# Mutating a minibinder against a DUF4242 domain-containing protein

The target is a DUF4242 domain-containing protein from Chitinophagaceae, and the binder is a 71-residue helical miniprotein.

Target sequence, possibly one domain of the protein: MKYRVEKLSETMCSIKLVPENPSETALLAKPEQEEAFLAHYRQALSKLVHKDATLVGVVNKEHYPGHVLVAYALPEGR

Starting binder: SRRMARVLRRLLKYLRGKERRKVRKILKKVEKEEGESEEEFNEFVIEVANVFGKDEDKFELFVRLAKEAMQ

The predicted pose of the binder on its target:
Amino acid sequence: MKYRVEKLSETMCSIKLVPENPSETALLAKPEQEEAFLAHYRQALSKLVHKDATLVGVVNKEHYPGHVLVAYALPEGR
Amino acid sequence: SRRMARVLRRLLKYLRGKERRKVRKILKKVEKEEGESEEEFNEFVIEVANVFGKDEDKFELFVRLAKEAMQ
């Protein structure tokens, strides 16, 4: 799974999930696989925003699961 | 919020009909806000994103304009 992340503020970004094989394409057609998508959103934040970023919540789901807005938090005091 | 107002003024150039009226209404609220807290900015981002729930192309345009305004 490839991630495209756009940082919108210090606490919000967009995440687009880009499938790289037929299995990932099939996963995106299964919105009930909520934990799988949360794992992808956490991985996208860790890899592309900040290693210690934590997912606070999914705040826009109009294009869920493939394209979402998420709220995230960074460690304080850095 | 000067940053959000700048985003919405640019966005309006691409909009017509109900979407344009909805975003203009949000812009009026943004222009009344004195502060620029992260929480207020994020609330406006969500409100505008909801206008484009059926139009992923406009959603992506808004996201790009909002990202550019961070600079």
């Amino acid at each position: 799974m490839k991630y495209r992340v756009e940082k919108l503020s210090e606490t919000m970004c967009s995440i687009k999930l880009v499938p790289e094989n037929p299995s990932e394409t099939a996963l995106l057609a299964k919105p009930e696989q909520e934990e799988a998508f949360l794992a992808h959103y956490r991985q996208a934040l860790s890899k592309l925003v900040h290693k210690d970023a934590t997912l606070v919540g999914v705040v826009n789901k109009e294009h869920y699961p493939g394209h979402v807005l998420v709220a995230y938090a960074l460690p304080e005091g850095r | 919020s000067r940053r959000m107002a700048r985003v919405l003024r640019r966005l309006l150039k691409y909009l017509r009909g109900k979407e344009r009226r909805k975003v203009r209404k949000i812009l009026k609220k943004v222009e009344k806000e004195e502060g620029e807290s992260e929480e207020e900015f994020n609330e406006f981002v969500i409100e505008v994103a909801n206008v484009f729930g059926k139009d992923e192309d406009k959603f992506e345009l808004f996201v790009r304009l909002a990202k550019e305004a961070m600079q």

The site consists of strands and adjoining loops. Binder helix 3 meets target Ser9 through Met12, along with Val59 and Asn60. Helix 4 lies across target Glu6 through Ser9, Ser14, Lys16, His63, His67 and Leu69.

All structures here are computed, and each effect on binding is judged from a model's assessment of the interface, not measured. Each candidate mutates the working design, the best binder so far.

## Y14H

What happens when histidine replaces Tyr14 in binder helix 1?

Result: Predicted affinity is about the same, so the starting binder remains the working design. Neither ring makes lasting contact with the target.

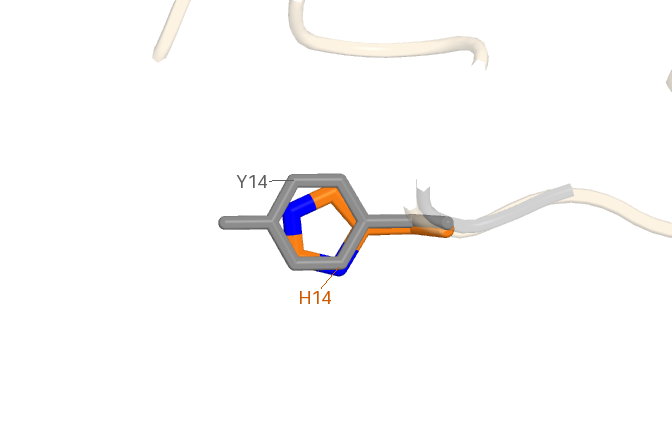
Y14H, with the old side chain gray and the new orange; target residues, blue in the close-ups, are too distant to appear here. Throughout, dashed lines are the polar contacts of just the one model drawn; only those that persist from model to model count as bonds in the text.

## N42L and V63E

How does the binder fare with leucine for Asn42 in helix 3 and glutamate for Val63 in helix 4?

Result: The pair is predicted to destabilize the complex greatly and is dropped. Binder Asn42 hydrogen-bonds to target Ser9 and Thr11 and rests against Met12, while binder Val63 sits against target Glu6 and Ser14. The candidate cannot be placed reliably. Lost hydrogen bonds or repulsion from target Glu6 could contribute.

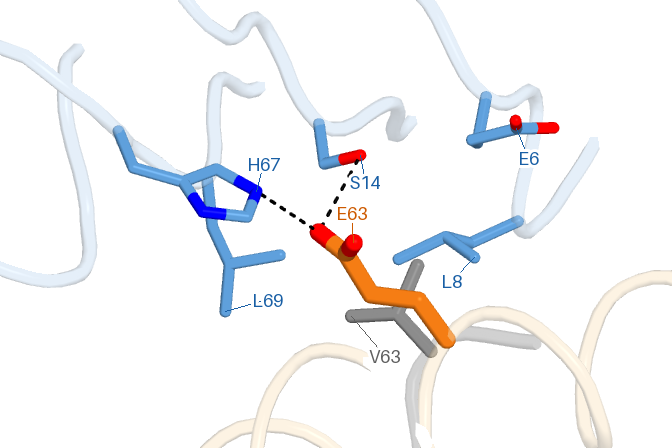
V63E with target Glu6, Leu8, Ser14, His67 and Leu69.

## N42V

What if binder Asn42 becomes valine?

Result: Predicted affinity is lower, and asparagine stays. The binding arrangement becomes uncertain, plausibly because valine's hydrocarbon side chain cannot hydrogen-bond to target Ser9 and Thr11.

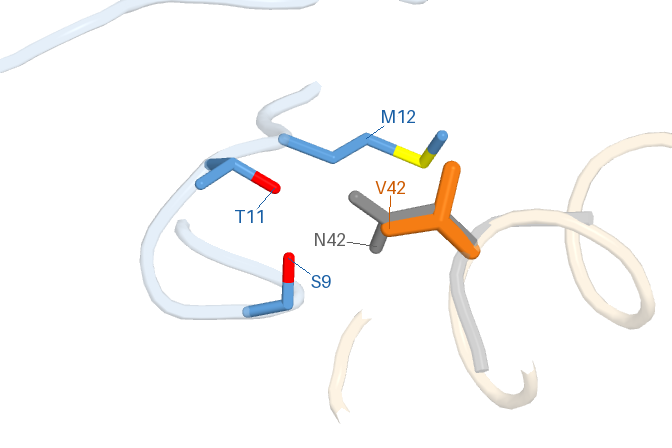
N42V with target Ser9, Thr11 and Met12.

## M70K

What does lysine do in place of Met70 in binder helix 4?

Result: Predicted affinity hardly moves, and the mutation is not kept. Methionine lies against target Lys7, Leu8 and Ser9, whereas lysine retains only Ser9, suggesting that the wider contact adds little.

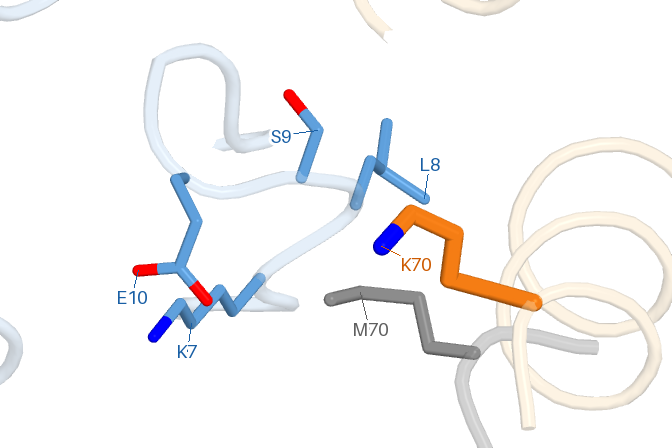
M70K with target Lys7, Leu8, Ser9 and Glu10.

## E56T and V63H

What follows when binder helix 4 takes threonine for Glu56 and histidine for Val63?

Result: Predicted affinity is much lower, so neither is adopted. Binder Glu56 leans on target His63 and hydrogen-bonds to His67. Threonine may be too short for that bond, and histidine may crowd target Glu6 and Ser14, but no dependable pose emerges and the effects cannot be separated.

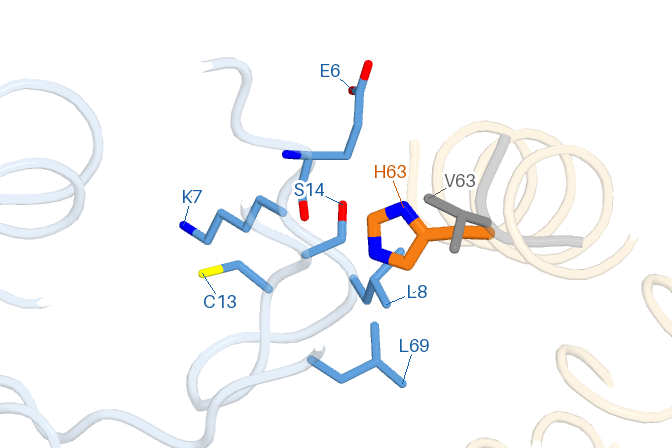
V63H laid onto the earlier design's pose, with target residues including Glu6, Leu8, Ser14 and Leu69.

## E38A and V45I

What about alanine for Glu38 and isoleucine for Val45, both in binder helix 3?

Result: Together they are predicted to destabilize the complex, and both are discarded. Alanine gives up glutamate's packing against target Glu10 and its hydrogen bond to that residue's backbone. Isoleucine keeps valine's contact with target Met12 and adds Leu8, while binder Met70 loses target Lys7. The losses may outweigh the added nonpolar contact.

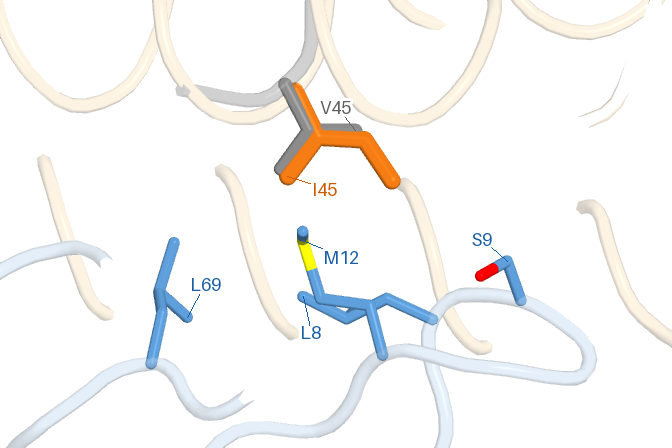
V45I with target Leu8, Ser9, Met12 and Leu69.

## N42L

How does leucine at binder position 42 do alone?

Result: Predicted affinity is lower, so Asn42 remains. Leucine touches target Ser9 and Met12 but forfeits the hydrogen bonds to Ser9 and Thr11. Binder Glu38 also lets go of target Glu10, and binder Val45 of target Met12, so asparagine may help seat the helix. The steeper fall alongside V63E suggests that mutation carried its own cost.

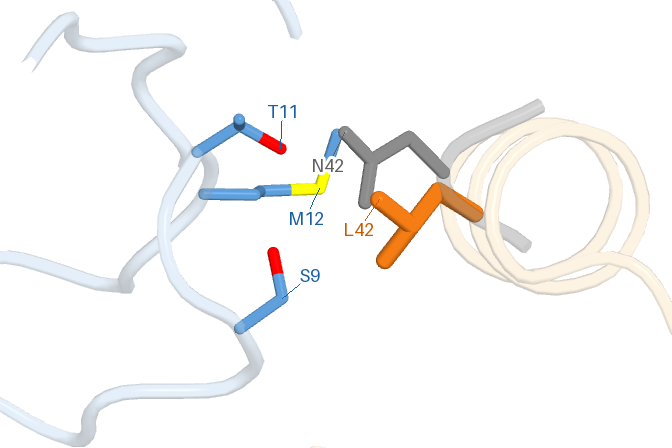
N42L with target Ser9, Thr11 and Met12.

## E33M

What happens when Glu33, in a binder loop, becomes methionine?

Result: The mutation is predicted to stabilize the complex greatly and enters the working design. Neither side chain engages the target consistently, and the only contact change is that binder Met70 leaves target Leu8. The contacts do not explain this gain.

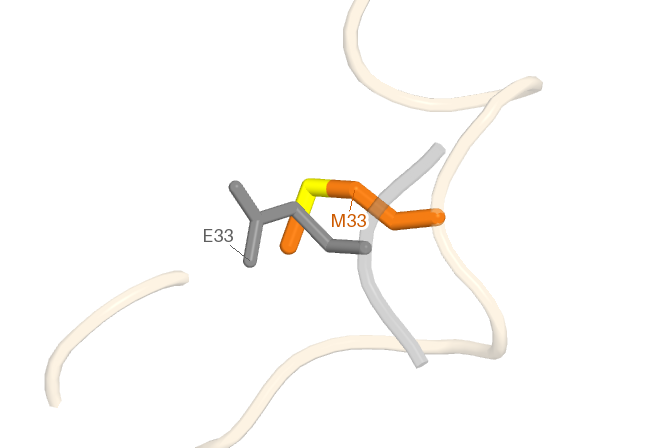
E33M, with no target residue near enough to show.

## N42F

What does phenylalanine do in place of binder Asn42?

Result: Predicted affinity falls sharply, and the candidate is set aside. The model cannot settle on a placement. The ring lacks asparagine's hydrogen-bonding groups and may be too bulky beside target Ser9, Thr11 and Met12.

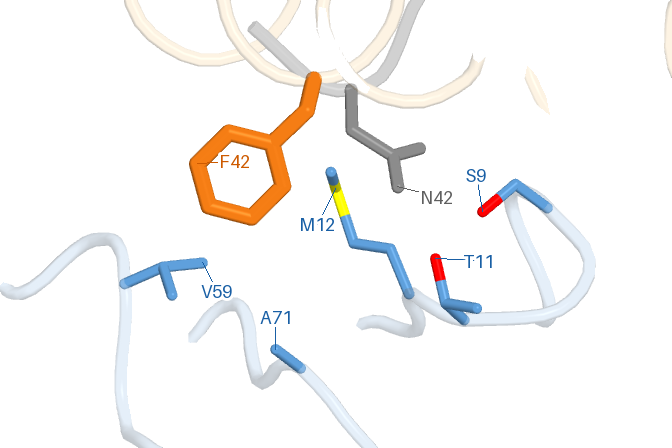
N42F with target Ser9, Thr11, Met12, Val59 and Ala71.

## K18E

What comes of swapping Lys18 in binder helix 2 for glutamate?

Result: Predicted affinity is essentially unchanged, and lysine stays. Neither residue holds a contact with the target, which probably explains why reversing the charge matters little.

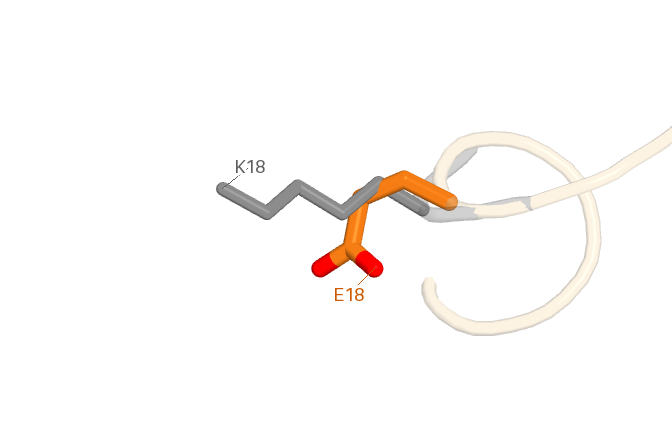
K18E, with no target residue near enough to show.

## E56I

How does isoleucine fare in place of binder Glu56?

Result: It is predicted to destabilize the complex severely and is not kept. Isoleucine still rests on target His63, but the hydrogen bond to His67 disappears. Nonpolar contact alone seems a poor substitute here.

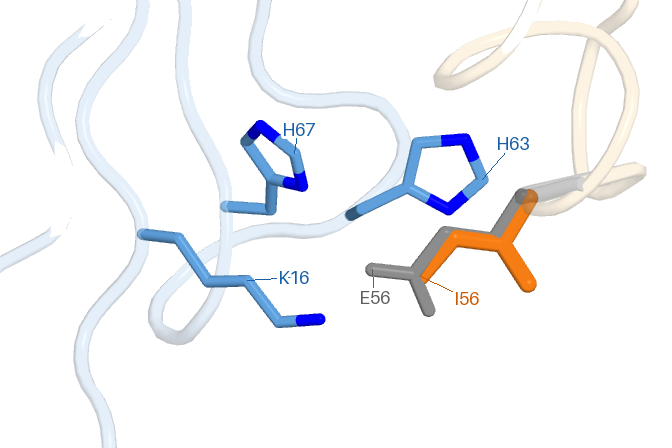
E56I with target Lys16, His63 and His67.

## N42Y

What if binder Asn42 becomes tyrosine?

Result: Predicted affinity is far lower, and asparagine is retained. No trustworthy pose is found. Tyrosine can hydrogen-bond, but its hydroxyl sits beyond a large ring, probably misplaced for target Ser9 and Thr11. Both aromatics cost more than valine or leucine did, suggesting that size matters as well as polarity.

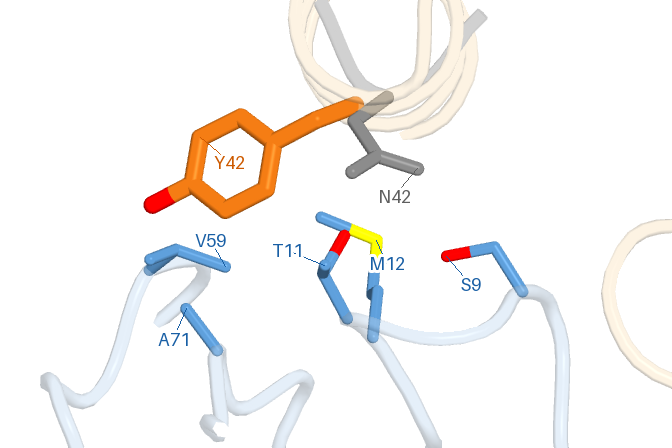
N42Y with target Ser9, Thr11, Met12, Val59 and Ala71.

## E56S and F59R

What do serine for Glu56 and arginine for Phe59 do in binder helix 4?

Result: The combination is predicted to destabilize the complex greatly and is rejected. Binder Phe59 nestles against target His63, His67 and Leu69, where a charged arginine may fit poorly, and serine may not reach His67 as glutamate does. The candidate's placement is uncertain, and neither mutation can be singled out.

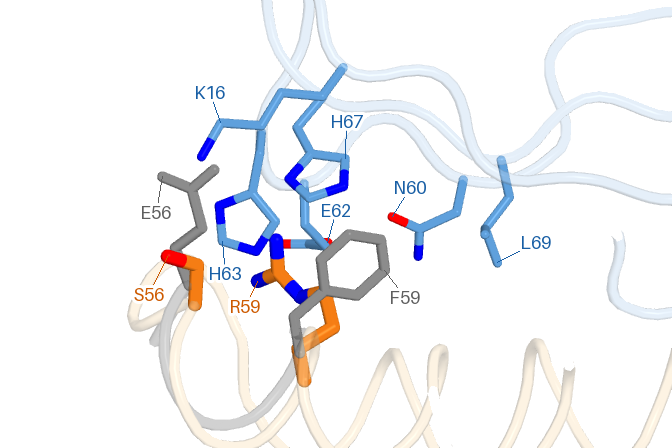
F59R and E56S laid onto the earlier design's pose, with target residues including Lys16, His63, His67 and Leu69.

## N50E and G53A

What happens with glutamate for Asn50 in binder helix 3 and alanine for Gly53 in the following loop?

Result: Predicted affinity is higher, and both join E33M in the working design. Asparagine's hydrogen bond to target Asn60 gives way to glancing contact with Asn60 and Glu62. Alanine's methyl group offers a small packing surface, and the residue meets target Glu62. The backbone hydrogen bond to target His63 passes from binder Gly53 to Phe52, while binder Glu56 loses its bond to target His67. A better-seated loop may offset the losses, though neither mutation is tested alone.

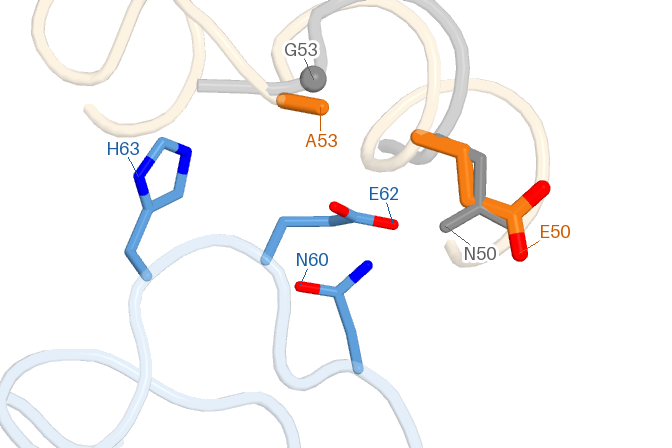
G53A and N50E with target Asn60, Glu62 and His63.

## I46V

What is the effect of trimming Ile46 in binder helix 3 to valine?

Result: Predicted affinity holds roughly level, and isoleucine stays. Valine keeps target Val59 but loses Met12, perhaps tolerably because binder Asn42 and Val45 also cover that methionine.

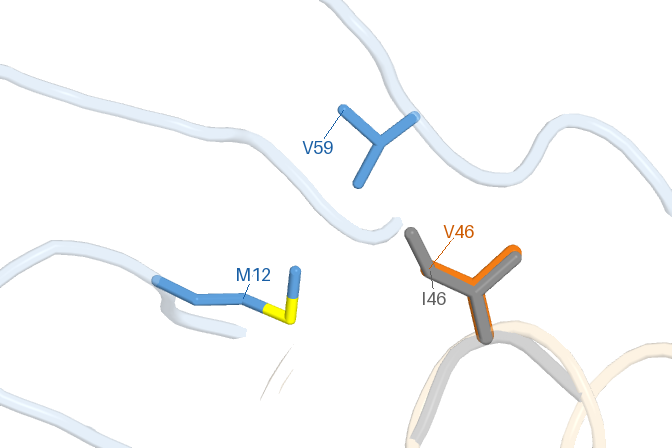
I46V with target Met12 and Val59.

## E56Y

How does tyrosine fare in place of binder Glu56?

Result: It is predicted to stabilize the complex and is carried forward. At this stage glutamate touches only target His63. Tyrosine keeps that contact and both lies against and hydrogen-bonds to target His67. A flat ring with a polar tip appears well suited to these histidines.

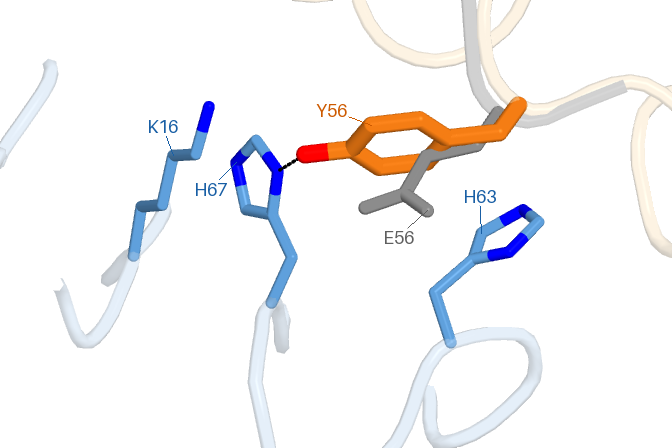
E56Y with target Lys16, His63 and His67.

## Y56L

What if binder Tyr56 then becomes leucine?

Result: Predicted affinity is lower, so tyrosine remains. Leucine keeps target His63 but loses both the packing and the hydrogen bond at His67. Binder Glu60 picks up a hydrogen bond to target His67, apparently without compensating fully.

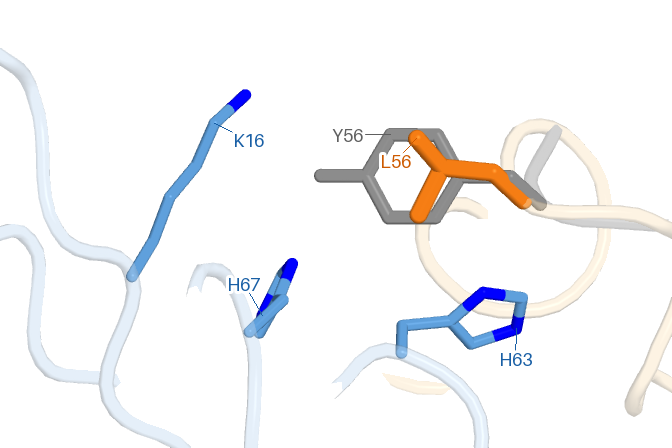
Y56L with target Lys16, His63 and His67.

## E38R and K67I

How does the binder respond to arginine for Glu38 in helix 3 and isoleucine for Lys67 in helix 4?

Result: Predicted affinity is much lower, and neither is adopted. Binder Glu38 contacts target Ser9 and Glu10, hydrogen-bonding to the latter's backbone, while binder Lys67 forms a salt bridge with target Glu6. Isoleucine cannot pair charges, and arginine may not reproduce the backbone bond. The candidate has no reliable pose, and either mutation could be responsible.

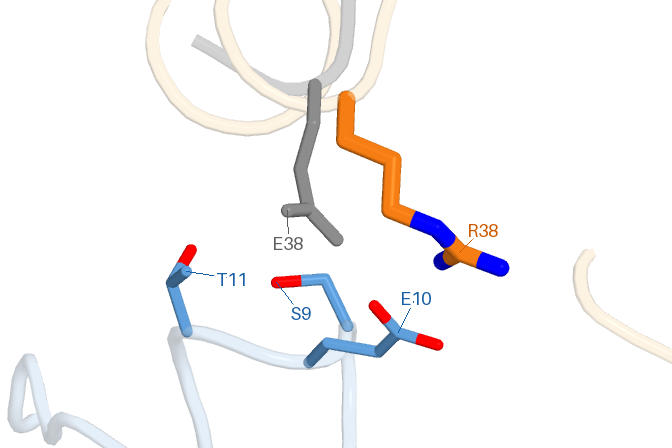
E38R with target Ser9, Glu10 and Thr11.

## E33M, N50E, G53A and E56Y together

The best design carries these mutations, and its predicted affinity is far higher than the starting binder's. Its confidently modelled interface also includes a hydrogen bond from binder Arg3 to the backbone of target Leu8.

Final binder: SRRMARVLRRLLKYLRGKERRKVRKILKKVEKMEGESEEEFNEFVIEVAEVFAKDYDKFELFVRLAKEAMQ

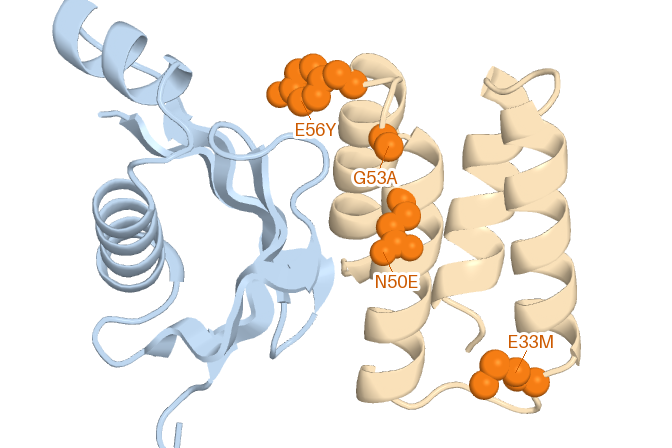
The final complex, with the target pale blue, the binder pale orange and side chains that differ from the start as orange spheres.

## What does this target want from a binder?

The predictions favor a compact polar side chain at binder position 42, where asparagine bonds to target Ser9 and Thr11 and outperforms every replacement tried. At binder position 56 they favor tyrosine, which spans target His63 and His67 and bonds to the latter. They also favor binder Glu50 with Ala53, despite Glu50's like charge near target Glu62, and binder Met33, for reasons the contacts leave open.

The favored design keeps nonpolar binder Phe41, Val45, Ile46, Phe59 and Val63 against the strands, binder Glu38 at the target Glu10 backbone, and salt bridges from binder Glu60 and Lys67 to target Lys16 and Glu6, respectively. Most of these are not tested individually. Binder positions 14, 18, 46 and 70 tolerate the mutations tried.

The predictions argue against aliphatic or aromatic side chains at binder position 42, isoleucine or leucine at 56, and probably glutamate at 63. Histidine at 63 and replacements of binder Glu38, Phe59 or Lys67 warrant caution, though that evidence comes only from paired mutations.